Interviewer: The starting design is a 68-residue minibinder, and its target is an anti-sigma factor antagonist from Chlamydiota.

The target sequence is: MVLGLKIKAEEIDRIIILRLLGRLDASSSSLLQNRLNVLLKEGHETILLDFSDIDYLSSAGLRVLLSFTKSYKENKKRLSIFSVTEDVMDIIKLTGFDKILDIYKNEKEAILEKNL

The binder starts as: QKKPLTKKQKEASEALLRFLDFVFNVRETLISKYGGSKSKKDRKIFKDSSKKLNELATKITLNWFNNN

The two are predicted to dock like this:
Amino acid sequence: MVLGLKIKAEEIDRIIILRLLGRLDASSSSLLQNRLNVLLKEGHETILLDFSDIDYLSSAGLRVLLSFTKSYKENKKRLSIFSVTEDVMDIIKLTGFDKILDIYKNEKEAILEKNL
Amino acid sequence: QKKPLTKKQKEASEALLRFLDFVFNVRETLISKYGGSKSKKDRKIFKDSSKKLNELATKITLNWFNNN
């Protein structure tokens, strides 16, 4: 079975960037969950999620993001998202998660930790 | 070390999922009934209902996040 999500990991100056391609839904969200759990256990301090190629976010996907935002915060670590598309941002705003999640316009700003 | 989730924590996580599903379904219903209407009355219903849905969902999500 081909999941609707592909994840590529890159490391830049101790920052892990997860390049996400496809859909974050009930069937694919466990892939991201497993990856974030491993990264948390390995002690990485900063994880950035590249959302530029995510074209769908379901309730299950949003729950994973919320859960790991809380887990990373409790461990005093950074989990942030950048380059969110208009449609996906609408979903995030609908549920109020835009007030919880650390979202940046693009990769450069996420790496520099700028909020505009 | 991360500890295994308790039964109550698992139930709270599943309740959040069902709540988010409800929010998404209500939004889709509002779009289906009113989202393309040219009626001023329908546009006001869509705008007002969507705003109230967002306000309610935001309050519940933030409360859940801060307490779970």

How does it sit on the target?

Designer: The structures and binding effects here are all computed, and none is measured. In the binder's first helix, Ser13 and Glu14 engage target Arg63, while Leu17, Leu20, Asp21 and Phe24 gather around target Ser59. The second helix runs from target Leu94 past Lys99 and Ile100 to Leu66 and Lys70. This design is the baseline until a variant outranks it.

Interviewer: True or false: Arg27→Pro/Trp64→Tyr/Phe65→Ala makes it a weaker binder.

Designer: True, it is predicted to be far weaker. In the baseline, Arg27 rests on target Leu94, Trp64 on target Leu66, and Phe65 on target Leu66, Lys70 and Ile100. The variant has no reliable pose. Proline may disrupt the first helix and alanine gives up an aromatic surface, but their effects can't be separated.

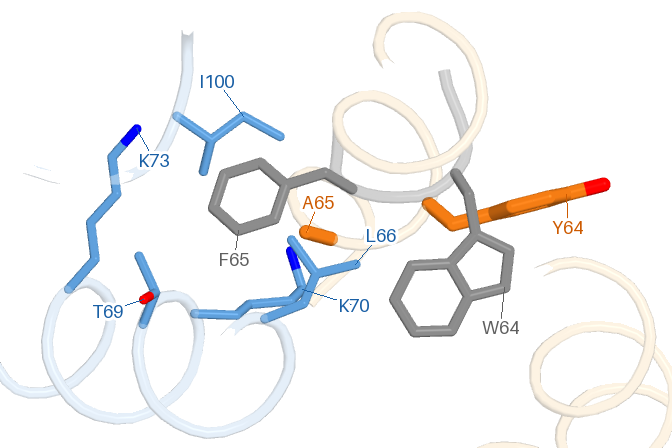
Binder Phe65→Ala and Trp64→Tyr near target Leu66, Lys70 and Ile100, with old side chains gray, new ones orange and target residues blue. Only one of the repeated predictions is pictured each time, with dashes for its possible hydrogen bonds; the description keeps to bonds found in a majority of the models.

Interviewer: Choose one label for Ser13→Arg/Asn54→Tyr/Leu62→Met: beneficial, detrimental, or neutral.

Designer: Detrimental, by prediction. Ser13 hydrogen-bonds to target Arg63, Asn54 grazes target Lys93, Leu94 and Thr95, and Leu62 lies against target Lys99 and Ile100. The new contacts are uncertain. Arg13 might repel the target's arginine, though either other substitution could matter too.

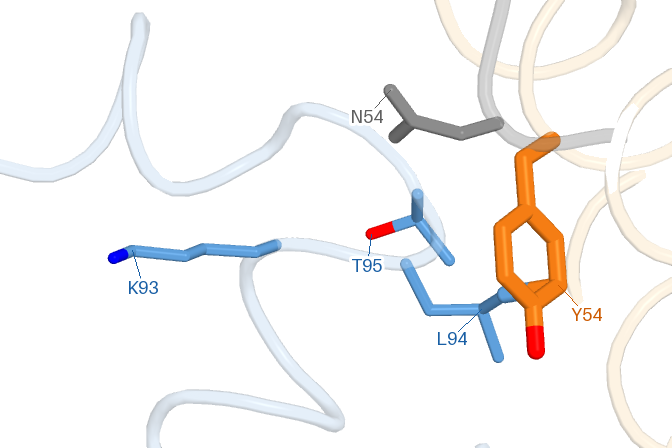
Binder Asn54→Tyr beside target Lys93, Leu94 and Thr95.

Interviewer: In which direction does Phe65→Tyr push binding?

Designer: Nowhere much; predicted binding stays put, and so does the baseline. Tyrosine keeps the backbone hydrogen bond to target Lys70 and the packing against Lys70 and Ile100. Its contact with target Leu66 goes, as does the salt bridge from binder Glu14 to target Arg63. Keeping an aromatic ring may be enough here.

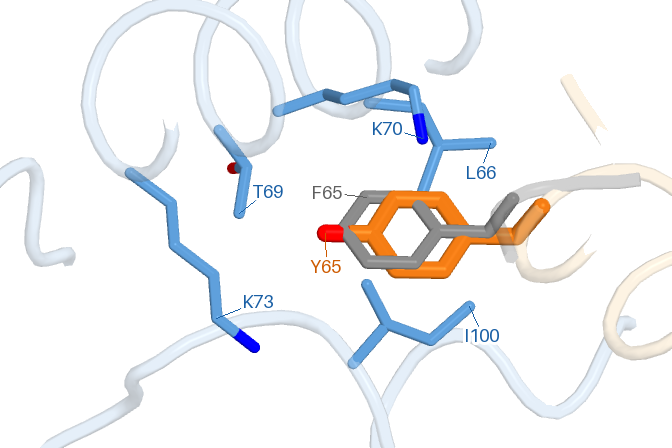
Binder Phe65→Tyr among target Leu66, Lys70 and Ile100.

Interviewer: If the Phe24→His variant were made, would it lose grip on the target?

Designer: Yes, its grip is expected to loosen. Phe24 covers target Ser58, Ser59 and Ile91, and the histidine variant can't be placed with confidence. A more polar ring probably makes a poor partner for that isoleucine.

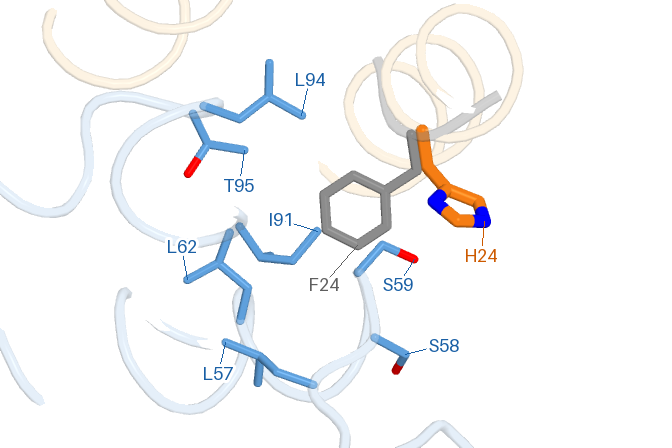
Binder Phe24→His with target Ser58, Ser59 and Ile91.

Interviewer: Is Leu16→Ile/Leu17→Phe/Leu53→Tyr an upgrade?

Designer: No, a predicted downgrade. Leu16 only brushes target Leu66, but Leu17 fits against target Ser59, Ala60 and Arg63, and Leu53 meets target Leu94 from the second helix. The two rings may be too bulky, although there is no dependable pose to confirm it.

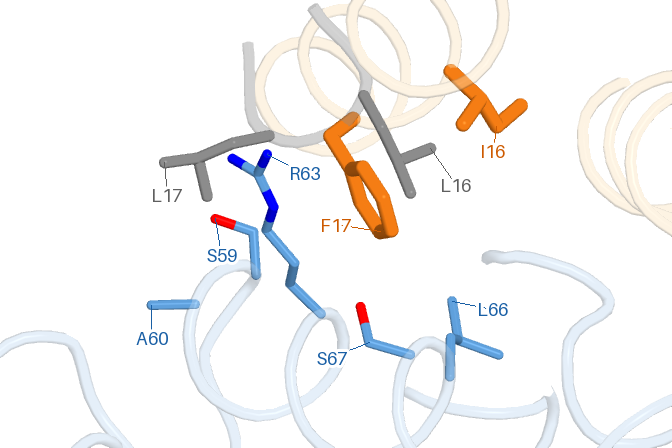
Binder Leu17→Phe and Leu16→Ile near target Ser59, Ala60, Arg63 and Leu66.

Interviewer: True or false: Ser13→Tyr would boost affinity.

Designer: False; computed affinity goes down. Ser13 hydrogen-bonds to target Arg63 through both backbone and side chain, and the tyrosine variant finds no clear placement. A small polar residue seems to suit this spot, which also fits the earlier variant containing Arg13.

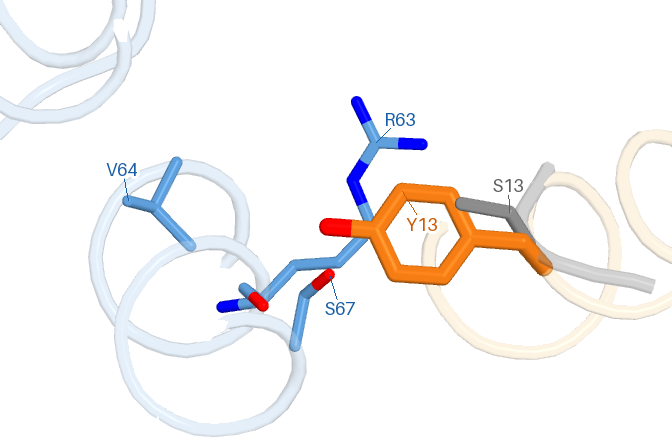
Binder Ser13→Tyr beside target Arg63, Val64 and Ser67.

Interviewer: True or false: Asp21→Lys weakens binding.

Designer: False, it is predicted to bind more strongly, and Lys21 joins the baseline. Aspartate hydrogen-bonds to target Ser59, which lysine hardly reaches. Elsewhere, binder Leu16 gains packing against target Arg63 and Leu66, and binder Phe24 against target Leu62. The benefit may therefore come indirectly, from how the first helix settles.

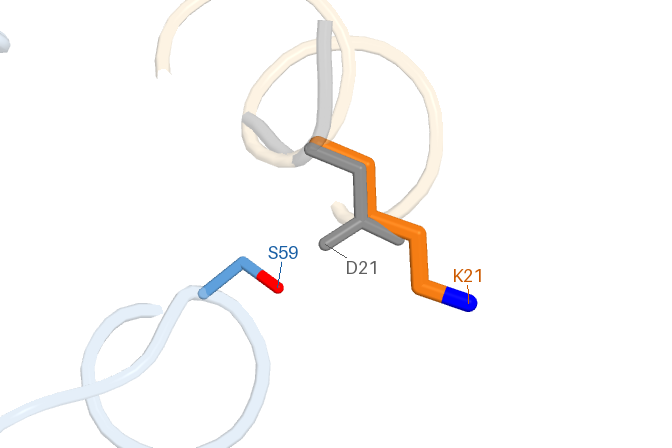
Binder Asp21→Lys next to target Ser59.

Interviewer: Which label fits Ser50→Tyr: beneficial, detrimental, or neutral?

Designer: Detrimental, and heavily so in the prediction. Ser50, in the second helix, has no consistent contact with the target, and the variant has no trustworthy pose. The contacts don't explain this loss.

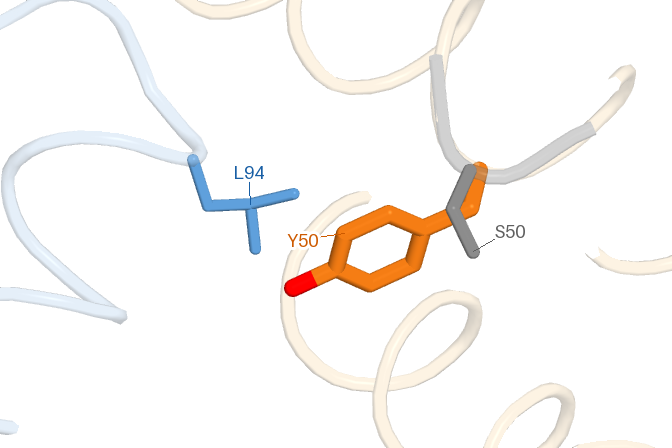
Binder Ser50→Tyr with target Leu94.

Interviewer: Which way does Phe24→Leu push binding?

Designer: Sharply upward, as modelled, so Leu24 joins Lys21 in the baseline. Leucine keeps the contacts with target Ser58, Ser59 and Ile91 and drops the one with Leu62, so the contacts alone don't account for the gain. Given the histidine result, I infer that this site wants a nonpolar side chain and accommodates leucine more easily than a rigid ring.

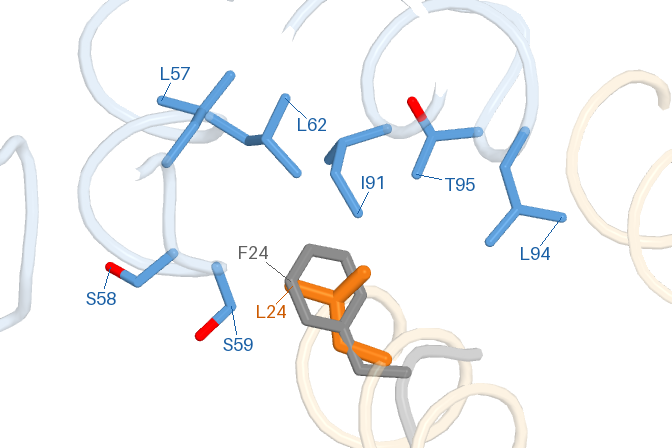
Binder Phe24→Leu among target Ser58, Ser59, Leu62 and Ile91.

Interviewer: On this baseline, would Ser50→Tyr cost the binder its grip?

Designer: Yes, its predicted grip loosens greatly. Ser50 now just skims target Leu94, and tyrosine again leaves the pose unresolved. The same loss in two backgrounds suggests there is little room for a large ring at this edge of the interface.

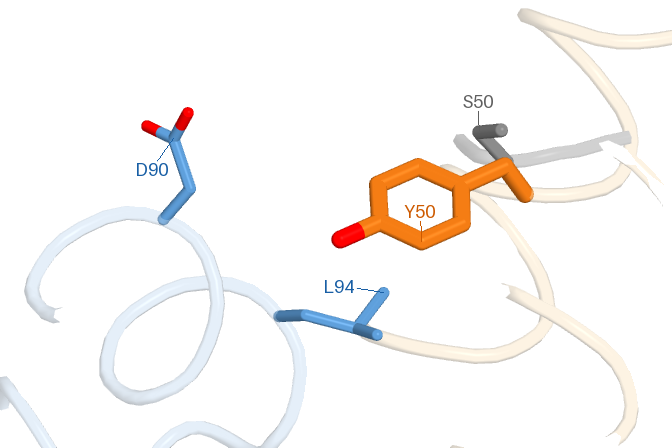
Binder Ser50→Tyr near target Asp90 and Leu94.

Interviewer: Is Leu20→Met/Asn54→Tyr/Trp64→Tyr an upgrade?

Designer: No, a large computed downgrade. Leu20 nestles among target Ser59, Leu62, Arg63, Thr95 and Phe97. Asn54 now hydrogen-bonds to the target backbone at Lys93 and Leu94, and Trp64 leans on target Leu66. No convincing pose emerges. Disturbed central packing or lost hydrogen bonds are both plausible causes, but neither is isolated.

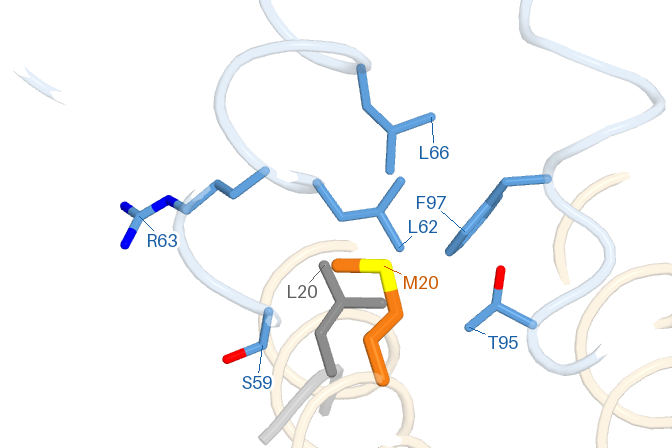
Binder Leu20→Met among target Ser59, Leu62, Arg63, Thr95 and Phe97.

Interviewer: True or false: Ala57→Asn would raise affinity.

Designer: False; predicted affinity falls steeply. Ala57 sets its methyl group against target Thr95. The variant's placement is uncertain, but a longer, polar side chain probably keeps the second helix from approaching so closely.

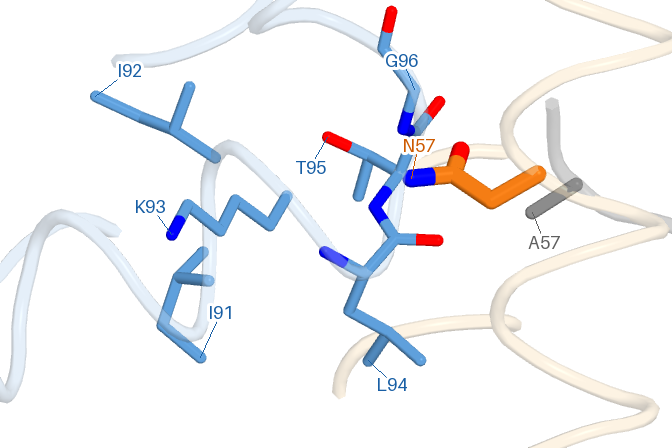
Binder Ala57→Asn beside target Leu94, Thr95 and Gly96.

Interviewer: True or false: Leu24→His makes it a weaker binder.

Designer: True, much weaker by prediction. Leucine's fit against target Ser58, Ser59 and Ile91 gives way to an unreliable pose. Histidine now trails both phenylalanine and leucine, which supports the idea that polarity is unwelcome here.

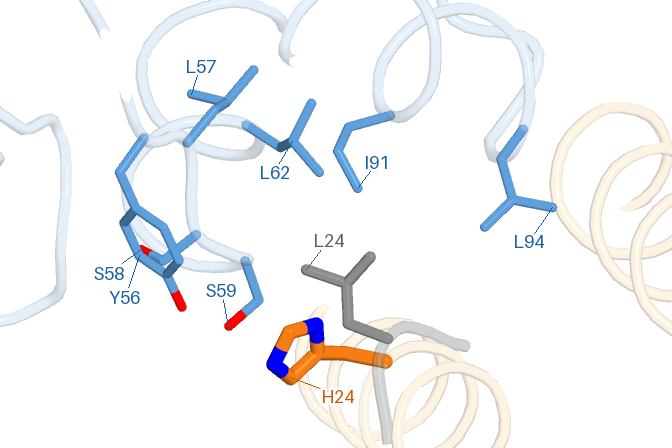
Binder Leu24→His with target Ser58, Ser59 and Ile91.

Interviewer: Is Leu17→Gln/Leu20→Phe/Thr58→His beneficial, detrimental, or neutral?

Designer: Strongly detrimental, as computed. Leu17 lies along target Ser59 and Arg63, Leu20 reaches across to target Thr95 and Phe97, and Thr58 meets target Gly96 and Lys99. The variant can't be positioned reliably. It adds polarity at the first site and bulk at the other two, any of which could spoil close packing.

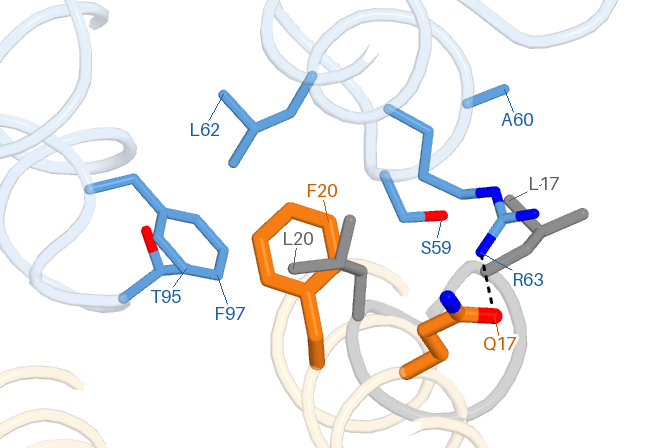
Binder Leu20→Phe and Leu17→Gln near target Ser59, Arg63, Thr95 and Phe97.

Interviewer: In which direction does Lys21→Asp move binding?

Designer: Nowhere; it is predicted to stay about level, so Lys21 remains. Lysine rests against target Ser59 in this baseline, while aspartate only grazes it. Binder Leu20 also loses contact with target Arg63, and binder Leu62 with target Ile100, at no clear cost. Lysine's earlier advantage apparently depends on the background and fades with Leu24 present.

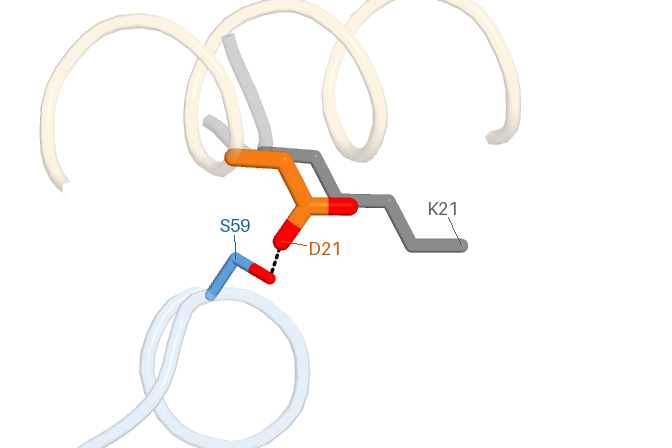
Binder Lys21→Asp next to target Ser59.

Interviewer: Would a Leu20→Gln/Thr58→Gln/Asn68→Thr variant lose grip?

Designer: Yes, its modelled grip loosens a great deal, with no settled pose. Glutamine puts a polar amide where Leu20 touches target Leu62 and Phe97, and a longer chain where Thr58 approaches target Gly96. Asn68, at the binder's tail, scarcely reaches target Lys70. I suspect position 20, but it hasn't been changed alone.

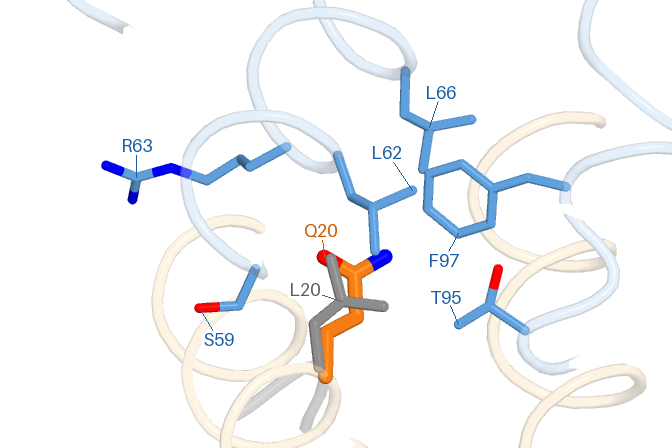
Binder Leu20→Gln among target Ser59, Leu62, Thr95 and Phe97.

Interviewer: Is Lys2→Leu/Trp64→Tyr/Phe65→Trp an upgrade?

Designer: Yes, a predicted upgrade, and all three enter the baseline. Lys2, in the opening loop, has no stable partner, whereas Leu2 settles against target Leu40 and Lys41. Tyr64 keeps the contact with target Leu66. Trp65 retains phenylalanine's contacts, and its larger ring also reaches target Thr69 and Lys73. Binder Leu16, Leu20 and Leu62 lose packing against target Leu66, Arg63 and Ile100, respectively. The new contacts plausibly outweigh those losses, though no single substitution can take the credit.

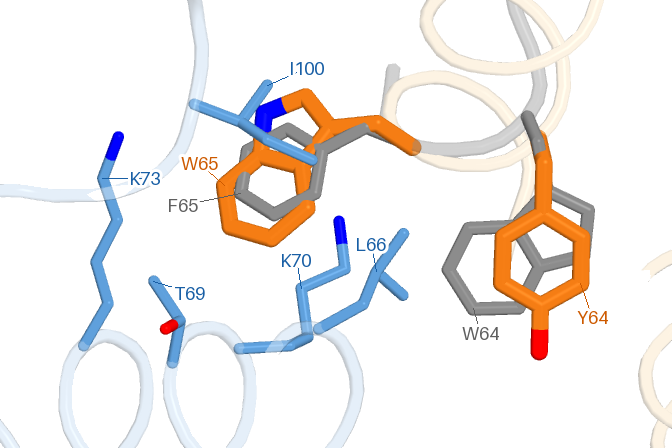
Binder Phe65→Trp and Trp64→Tyr with target Leu66, Thr69, Lys70, Lys73 and Ile100.

Interviewer: Which design ranks best overall?

Designer: The one carrying Lys2→Leu/Asp21→Lys/Phe24→Leu/Trp64→Tyr/Phe65→Trp. It is predicted to bind far better than the start, with a confidently modelled interface.

Its sequence is: QLKPLTKKQKEASEALLRFLKFVLNVRETLISKYGGSKSKKDRKIFKDSSKKLNELATKITLNYWNNN

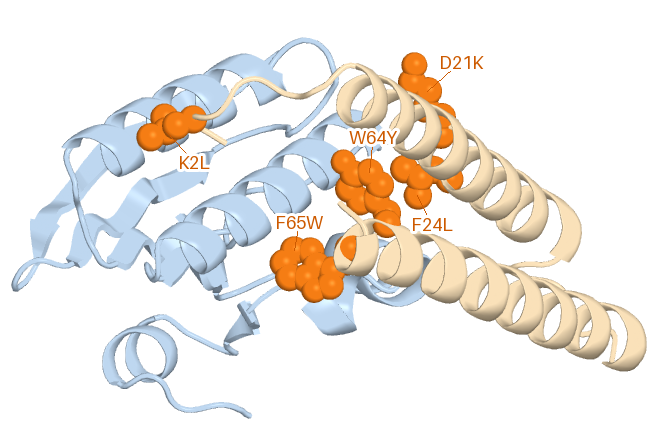
The whole final complex, with the target pale blue, the binder pale orange and the side chains that differ from the start as orange spheres.

Interviewer: What does this target want from a binder?

Designer: The predictions favor a nonpolar face on the first helix, with binder Leu17, Leu20 and Leu24 covering the patch around target Ser59, Ile91, Thr95 and Phe97. The evidence is clearest at position 24, where leucine beats phenylalanine and histidine trails both. Beside that face, a small Ser13 and an acidic Glu14 engage target Arg63, while binder Val23, Arg27 and Leu53 surround target Leu94. Position 21 accepts either lysine or aspartate once Leu24 is present.

On the second helix, they favor small residues at Ser50 and Ala57. Binder Asn54 and Thr61 hydrogen-bond to the target backbone from Lys93 to Thr95, and binder Thr58 and Leu62 meet target Lys99. Aromatics at binder positions 64 and 65 cover the area around target Leu66 and Lys70, and a nonpolar residue at position 2 may add a foothold near target Leu40.

They disfavor tyrosine at binder positions 13 and 50, histidine at 24 and asparagine at 57. Replacing Leu17, Leu20, Asn54 or Thr58, putting proline in the first helix, or removing the ring at 65 also looks risky, though that evidence comes only from combined substitutions.